The target, a phage protein: MDELVQDFKDMEKIDHTSEDSYIEKLLKRSYEKLQRDYGKFDIDKNLIGRELVLNRARYAYQDLLEYFNENYRVDLIDFGISLVEVEDDEETI

The starting antibody Fv: VH: QITLKESGPTLVKPTQTLTLTCTVSGFSLTEYYVHWIRQPPGKALEWLGVIDHDGKTTYNAAFMSRLTITKDNSKNQVVLTMNNMDPVDTATYYCARSDYEISGLDYWGQGTLVTVSS VL: DIQMTQSPSSLSASVGDRVTITCKASQDIFILLAWYQQKPGKAPKLLIYDARNRFTGVPDRFSGSGYGTDFTFTISSLQPEDIATYFCQQYLSDEYTFGQGTKLEIK

In silico complex, binder last:
């Protein structure tokens, strides 16, 4: 989580720590939401999921969250497909 | 329909252990958090602790030595255990749900009054 | 932990009045604050989350505002059924904390 908070701050060009607890909250909300909508995933191993968590949290930080799904529609579809394909491969083993 | 309901003894003697069960319906314990909160008669709400969707617990530091929260996802039950009860622990005990995004306590049980008396 | 202080402790107002209750956090909690209504003998009900968002089914007369440490809860036109105690609550930290409550009565 600390590394994710730092990645967020780098993307937003934040150079202080006064909002770290708030940023962590937004990142946790985004991670939980994507897992509910698409399925469980490891944020340290799924780079597509990691980027989606970061960008959803950035939209929330900017008070633009209502636009996230439309702006990321293709990326969200690709993410959903990628999680189904991984599950199918694991079941055939 | 989302519901939570507390059940357990309404009278406990000092030093005994209180066990309360919160039975939930209309949502999955694998997706939501369940909190325990109490309210002494005529007083403010006191947050006791939470169990998250993965079963990880966080407790109010003032109570953590006496509290255990567990759950059984398949039975839709969350259990509060509180050791060494004292008359000052007399209160109405609530379970409540949080949404990860709202984070507030969006649905509450009706509460159960627990009286601690000899 | 984060302490939440409400004012006033009690309040008496007439039907139709605008009612304002404040809540002060001991540290910056950004927008991570909820308001609850508790009628006598009943469980609390969530009214406002993230400082300003009305929860599902909450009438328009209830509103919230604030950021950081100072928060305001408003009933735009008091109704008889609004007799209750109102609580604020922070959820920035993993340990939730509540304000001491504001008891609202009708004159």
């Amino acid at each position: 989580m600390d590394e994710l908070v730092q990645d967020f701050k780098d993307m937003e060009k934040i150079d202080h720590t006064s909002e770290d607890s708030y940023i962590e909250k937004l990142l946790k909300r985004s991670y939980e939401k994507l897992q509910r909508d698409y399925g469980k995933f490891d944020i340290d191993k799924n780079l597509i999921g990691r980027e989606l968590v970061l960008n959803r949290a950035r939209y929330a930080y900017q008070d633009l969250l209502e636009y996230f799904n439309e702006n990321y529609r293709v990326d969200l579809i690709d993410f959903g497909i990628s999680l189904v394909e991984v599950e199918d491969d694991e079941e055939t083993i | 329909q989302i519901t939570l309901k507390e059940s357990g003894p309404t009278l406990v003697k000092p030093t005994q252990t209180l066990t309360l069960t919160c039975t939930v319906s209309g949502f999955s314990l694998t997706e939501y958090y369940v909190h325990w909160i109490r309210q002494p008669p005529g007083k403010a709400l006191e947050w006791l602790g939470v169990i998250d969707h993965d079963g990880k617990t966080t407790y109010n530091a003032a109570f953590m030595s006496r509290l255990t929260i567990t759950k059984d996802n398949s039975k839709n039950q969350v259990v509060l255990t509180m050791n060494n009860m004292d008359p000052v622990d007399t209160a109405t005990y609530y379970c409540a749900r949080s949404d990860y995004e709202i984070s507030g306590l969006d649905y509450w049980g009706q509460g159960t009054l627990v009286t601690v008396s000899s | 932990d984060i302490q939440m202080t409400q004012s006033p402790s009690s309040l008496s107002a007439s039907v139709g009045d605008r009612v304002t209750i404040t809540c002060k956090a001991s540290q910056d909690i950004f927008i991570l604050l909820a308001w609850y209504q508790q009628k006598p003998g009943k469980a609390p009900k969530l009214l406002i989350y993230d400082a300003r968002n009305r929860f599902t089914g909450v009438p328009d007369r209830f509103s919230g505002s604030g950021y950081g440490t100072d928060f305001t809860f408003t009933i735009s036109s008091l109704q008889p059924e609004d007799i209750a105690t109102y609580f604020c609550q922070q959820y920035l930290s993993d340990e939730y904390t509540f304000g001491q409550g504001t008891k609202l009565e009708i004159k």

The site is largely helical and rich in positive charge, with target K25, R29, K33, R36 and R56 alongside the aromatic Y22 and acidic E32. Antibody residues are labelled heavy or light and numbered sequentially along each chain. All structures and binding effects here are computed, not measured.

Q: Heavy H53 hydrogen-bonds to target E32, heavy S103 to target R29, and light Y91, through its backbone, to target K25. What does heavy H53F + heavy S103G + light Y91V do?

A: It is predicted to be tolerated, and the starting design remains the current lead. Heavy F53 rests against target E32, which gains a hydrogen bond from heavy Y33, while heavy G103 only grazes target R29. Light V91 keeps the backbone bond, which evidently needs no aromatic ring.

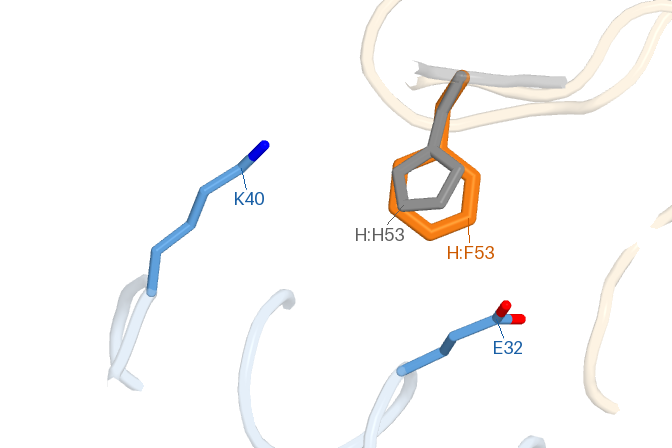
Heavy H53F near target E32 and K40, with the old side chain gray, the new one orange and target residues blue. The close-ups each come from a single predicted structure, whose polar contacts are dashed; the discussion ignores those that don't recur across predictions.

Q: Light D50 forms a salt bridge with target R29. What if it changes along with the same two heavy positions, in heavy H53D + heavy S103T + light D50F?

A: Predicted affinity falls sharply, and no reliable bound arrangement emerges. Removing the salt bridge and placing an acid beside target E32 are both plausible causes.

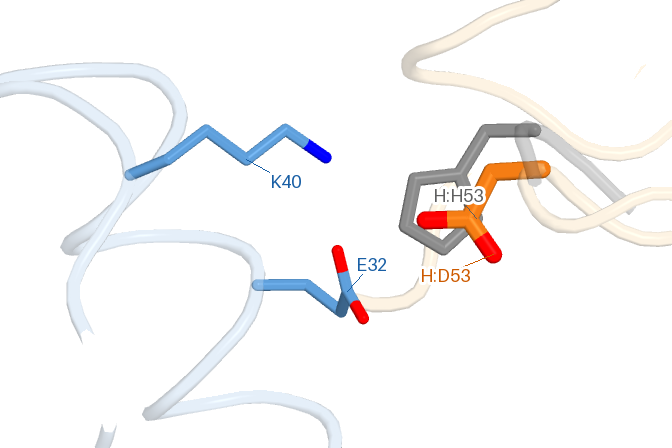
Heavy H53D near target E32 and K40.

Q: In CDR-H3, heavy Y100 lies against target R29 and E32, while heavy E101 makes a backbone bond to target R29 and a salt bridge with R56. How does heavy Y100T + heavy E101Y fare?

A: Predicted affinity holds about level, and the mutant is not kept. Heavy T100 touches target E32 alone, and heavy Y101 meets target K33. That new packing may offset the lost contacts.

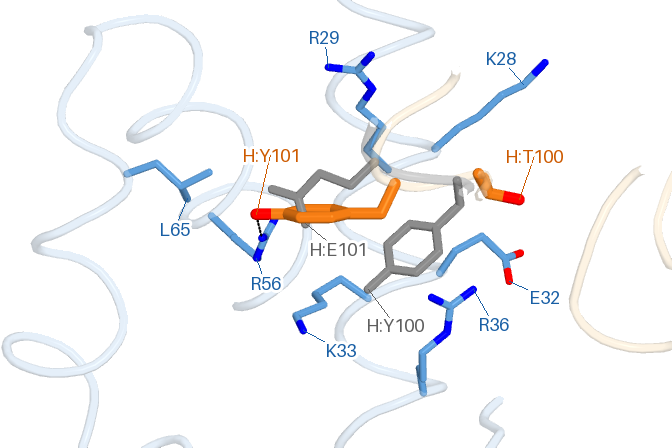
Heavy Y100T + heavy E101Y with target R29, E32, K33 and R56.

Q: Heavy D54 just brushes target K40. What about heavy D54E + heavy E101Q, which also neutralizes the partner of target R56?

A: This mutant is less likely to bind, by the model. The antibody shifts: heavy E54 has no stable contact, the backbone of heavy Q101 bonds to target K25, and light I31 leaves target Y22. Heavy Y100 also stops packing against target R29, so the rearrangement may explain the cost.

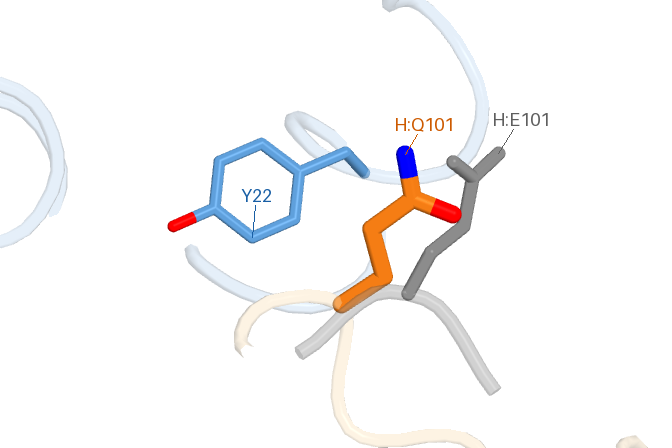
Heavy E101Q with target Y22, the old antibody superimposed on the new pose.

Q: Heavy D99 sits at the edge of target R36. How does heavy H53D + heavy D99V + light D50Y do, given that it also replaces partners of target E32 and R29?

A: It is predicted to be severely damaging, with no dependable pose. As before, an acid near target E32 coincides with the loss of light D50, so their effects cannot be separated.

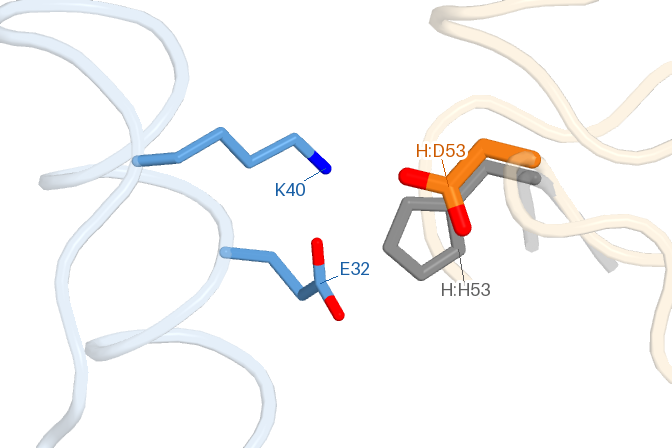
Heavy H53D near target E32 and K40, the mutant superimposed on the earlier pose.

Q: Light I31 touches target Y22, and heavy E101 pairs with target R56. What follows from heavy E101Y + light I31L?

A: The pair is predicted to be tolerated, leaving the current lead in place. Light L31 preserves the packing, and heavy Y101 again finds target K33, although heavy H53 loses target E32. The salt bridge to target R56 appears replaceable.

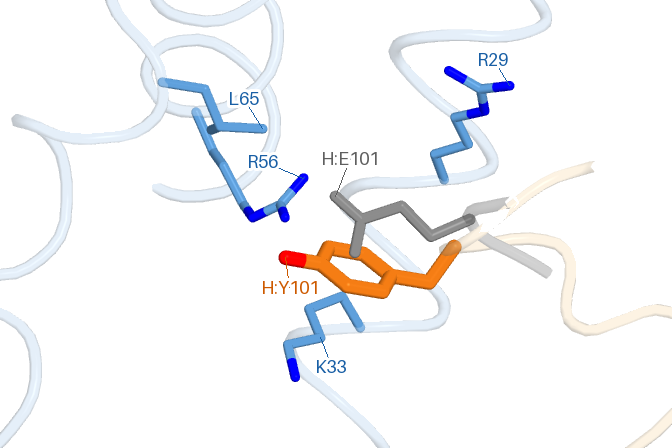
Heavy E101Y with target R29, K33 and R56.

Q: Light L32 nestles against target Y22 and K25, while the backbones of heavy E31 and light Y91 bond to target R36 and K25 respectively. What of heavy E31D + light L32N + light Y91L?

A: By the model, binding becomes much less likely, and no pose can be trusted. A polar asparagine may poorly replace leucine against the target's tyrosine ring, though the other mutations could contribute.

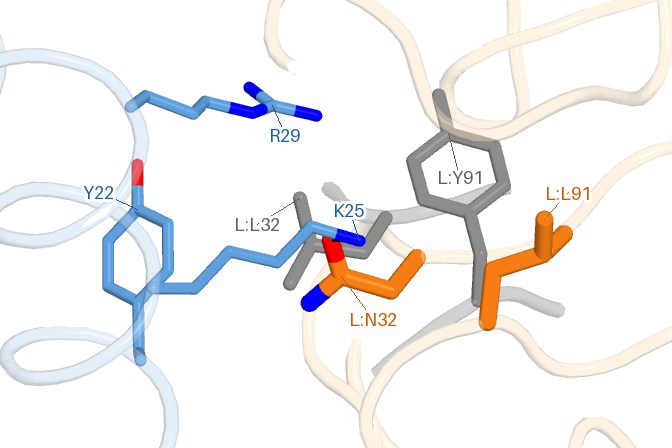
Light L32N + light Y91L with target Y22, K25 and R29.

Q: What happens with heavy E101Q + heavy S103G + light Y91A, which alters partners of target R56, R29 and K25 respectively?

A: Predicted affinity rises, and this mutant becomes the current lead. Heavy Q101 hydrogen-bonds to target R56 and the backbone of R29, and lies along target R29 and K33. Heavy G103 has little contact. Light A91 keeps its backbone bond to target K25, now joined by the light L92 backbone and a salt bridge from light D94. Glutamine can donate a side-chain hydrogen bond where glutamate cannot, and the smaller residues may let the loops settle closer.

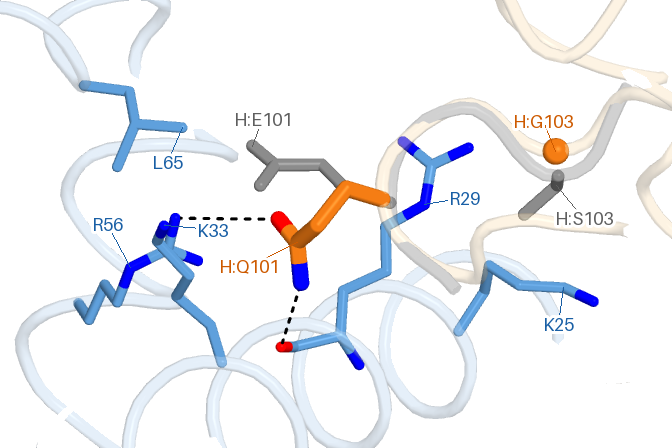
Heavy E101Q + heavy S103G with target K25, R29, K33 and R56.

Q: Heavy Y32 leans on target R36, light F30 on target E19 and Y22, and light L92 on target S21. How does heavy Y32W + light F30M + light L92Y compare?

A: Predicted affinity drops steeply. The new residues retain most contacts, but light M30 misses target E19, heavy Q101 loses its bond to the target R29 backbone, and light D94 loses its salt bridge. The bulkier rings may disturb the surrounding fit.

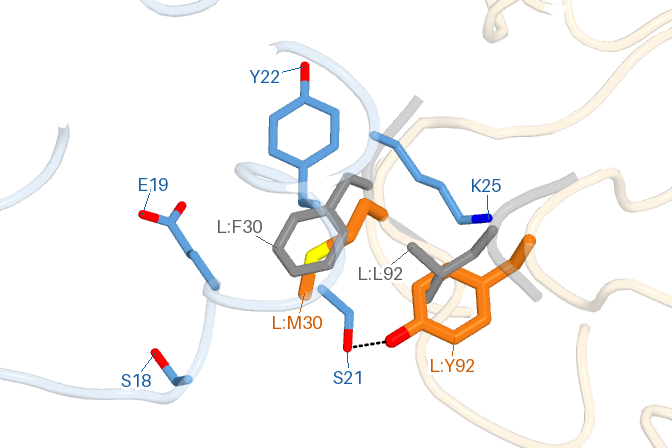
Light F30M + light L92Y with target E19, S21, Y22 and K25.

Q: Heavy L105 has no lasting target contact, light I31 touches target Y22, and light R52 forms a salt bridge with target D63. What does heavy L105F + light I31K + light R52K do?

A: It is predicted to be advantageous, and all three mutations are carried forward. Heavy F105 stays off the target, while light K31 and K52 only skim target Y22 and D63. These contacts do not explain the gain.

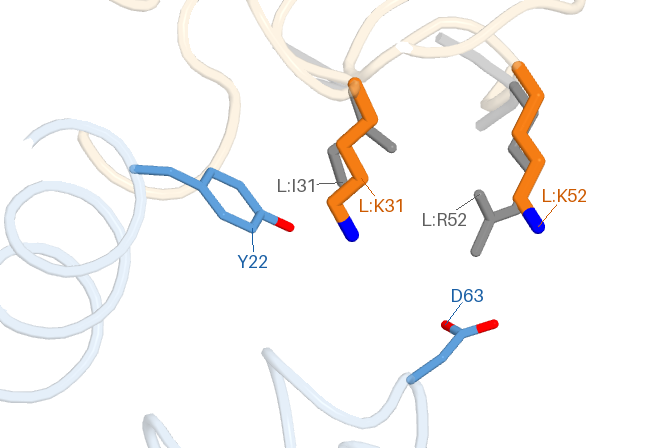
Light I31K + light R52K with target Y22 and D63.

Q: Heavy D99 now pairs with target R36, heavy Y100 packs and hydrogen-bonds across target R29, E32, K33 and R36, and light D50 still pairs with target R29. What about heavy D99P + heavy Y100F + light D50E?

A: The model makes this mutant far less likely to bind. Light E50 keeps its salt bridge, but heavy P99 disengages and heavy F100 touches only target E32. Losing the acid and the tyrosine hydroxyl probably dismantles a polar network, and proline may reshape the loop.

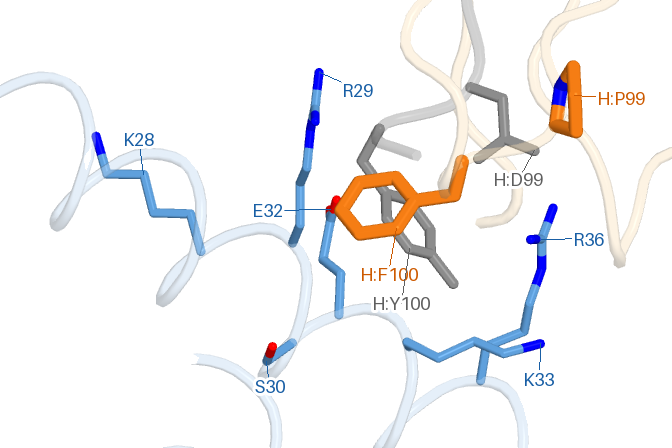
Heavy Y100F + heavy D99P with target R29, E32, K33 and R36.

Q: Heavy D54 bridges to target K40, heavy Q101 bonds to the target R29 backbone, and light Y96 scarcely reaches target K25. How does heavy D54W + heavy Q101E + light Y96Q fare?

A: The combination is predicted to be damaging. Heavy W54 merely rests on target K40, light Q96 has no stable contact, and light D94 loses its bridge to target K25. Heavy E101 regains a salt bridge with target R56, apparently too little compensation.

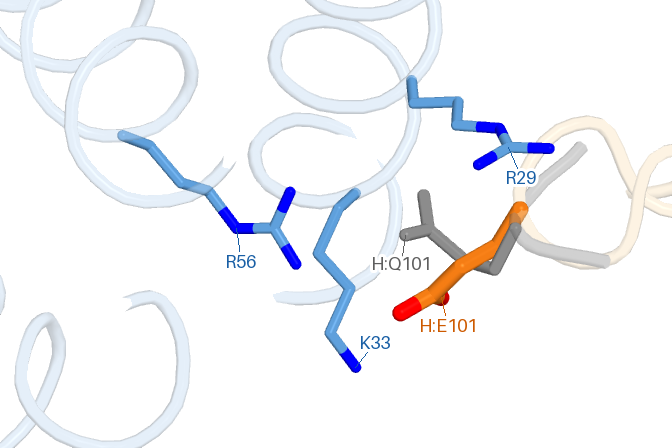
Heavy Q101E with target R29, K33 and R56.

Q: Heavy H53 lies against target E32, while heavy S98 has no regular target partner. What comes of heavy H53P + heavy S98G?

A: Binding is more likely, by the model, and this becomes the current lead. Neither new residue holds a target contact, but light K52 gains a salt bridge with target D63. Proline restricts a backbone and glycine frees it, so the benefit may come through loop shape.

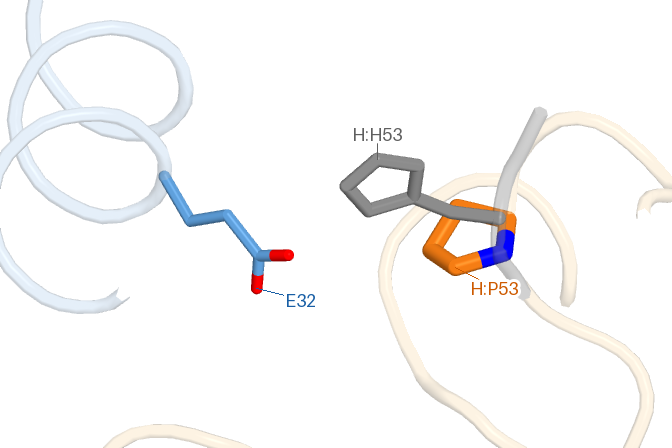
Heavy H53P near target E32.

Q: Heavy Y33 hydrogen-bonds to target E32, while light A91 and D94 both hold target K25. What does heavy Y33N + light A91L + light D94N do?

A: A large fall in predicted affinity follows. Heavy N33 loses contact, light L91 hardly meets target K25, and light N94 offers a hydrogen bond in place of the salt bridge. Heavy Y100 also lets go of target K25 and K28. Disrupting the groups around target K25 and E32 probably outweighs new bonds to target R36 and R56.

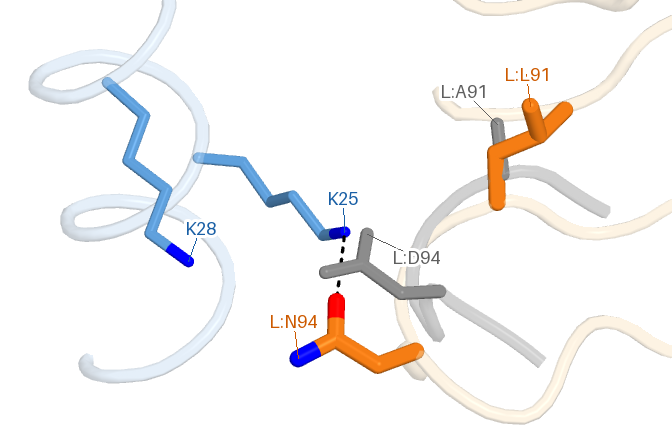
Light D94N + light A91L with target K25 and K28.

Q: Heavy T57 has no stable target contact, heavy Q101 engages target R29, and light F30 covers target E19 and Y22. How about heavy T57K + heavy Q101E + light F30H?

A: Predicted affinity falls. Heavy K57 finds no partner and light H30 keeps the packing, but light L92 loses its backbone bond to target K25. Heavy E101 again gives up glutamine's bond to the target R29 backbone while bridging to target R56, seemingly a poor exchange here.

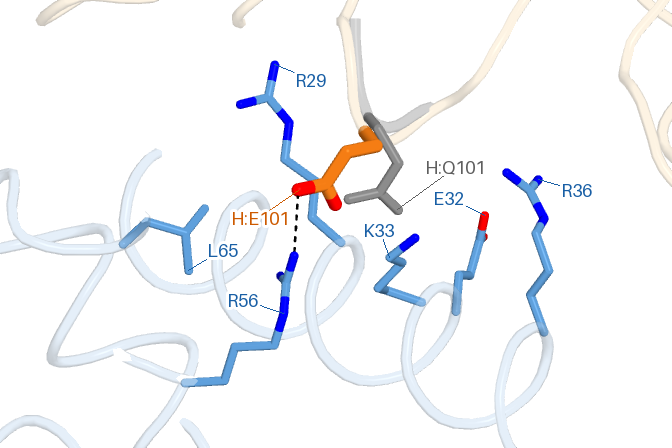
Heavy Q101E with target R29, K33 and R56.

The best design carries heavy H53P + S98G + E101Q + S103G + L105F and light I31K + R52K + Y91A. Its predicted affinity is far above that of the start, and its interface is modelled with confidence.

Its sequence: VH: QITLKESGPTLVKPTQTLTLTCTVSGFSLTEYYVHWIRQPPGKALEWLGVIDPDGKTTYNAAFMSRLTITKDNSKNQVVLTMNNMDPVDTATYYCARGDYQIGGFDYWGQGTLVTVSS VL: DIQMTQSPSSLSASVGDRVTITCKASQDIFKLLAWYQQKPGKAPKLLIYDAKNRFTGVPDRFSGSGYGTDFTFTISSLQPEDIATYFCQQALSDEYTFGQGTKLEIK

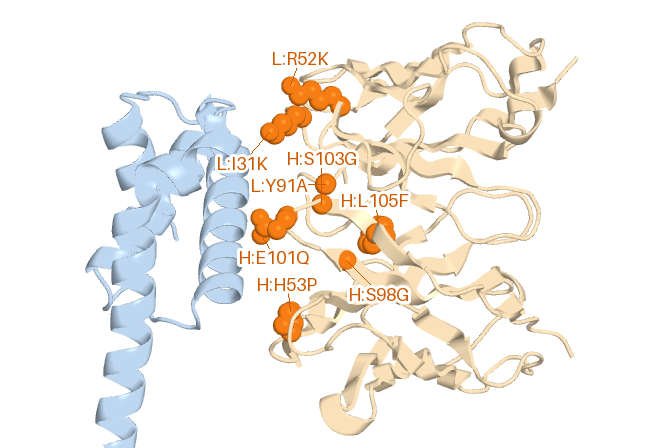
The final complex, with the target pale blue, the antibody pale orange and the mutated side chains as orange spheres.

The predictions favor acids facing the target's basic residues: light D50 at target R29, light D94 at target K25, heavy D99 at target R36 and heavy D54 at target K40. Light K52 supplies the opposite pairing with target D63. They also favor tyrosines that both pack and hydrogen-bond at heavy 33 and 100, and hydrophobic light F30 and L32 against target Y22. Heavy 101 does best as glutamine when accompanied by small residues at heavy 103 and light 91, with the backbones of light 91 and 92 holding target K25.

Changes to avoid include an acid at heavy 53, replacement of light D50, leucine at light 91, and stripping the polar groups from heavy D99 and Y100. Each was modelled only alongside other mutations, so its individual cost remains an inference.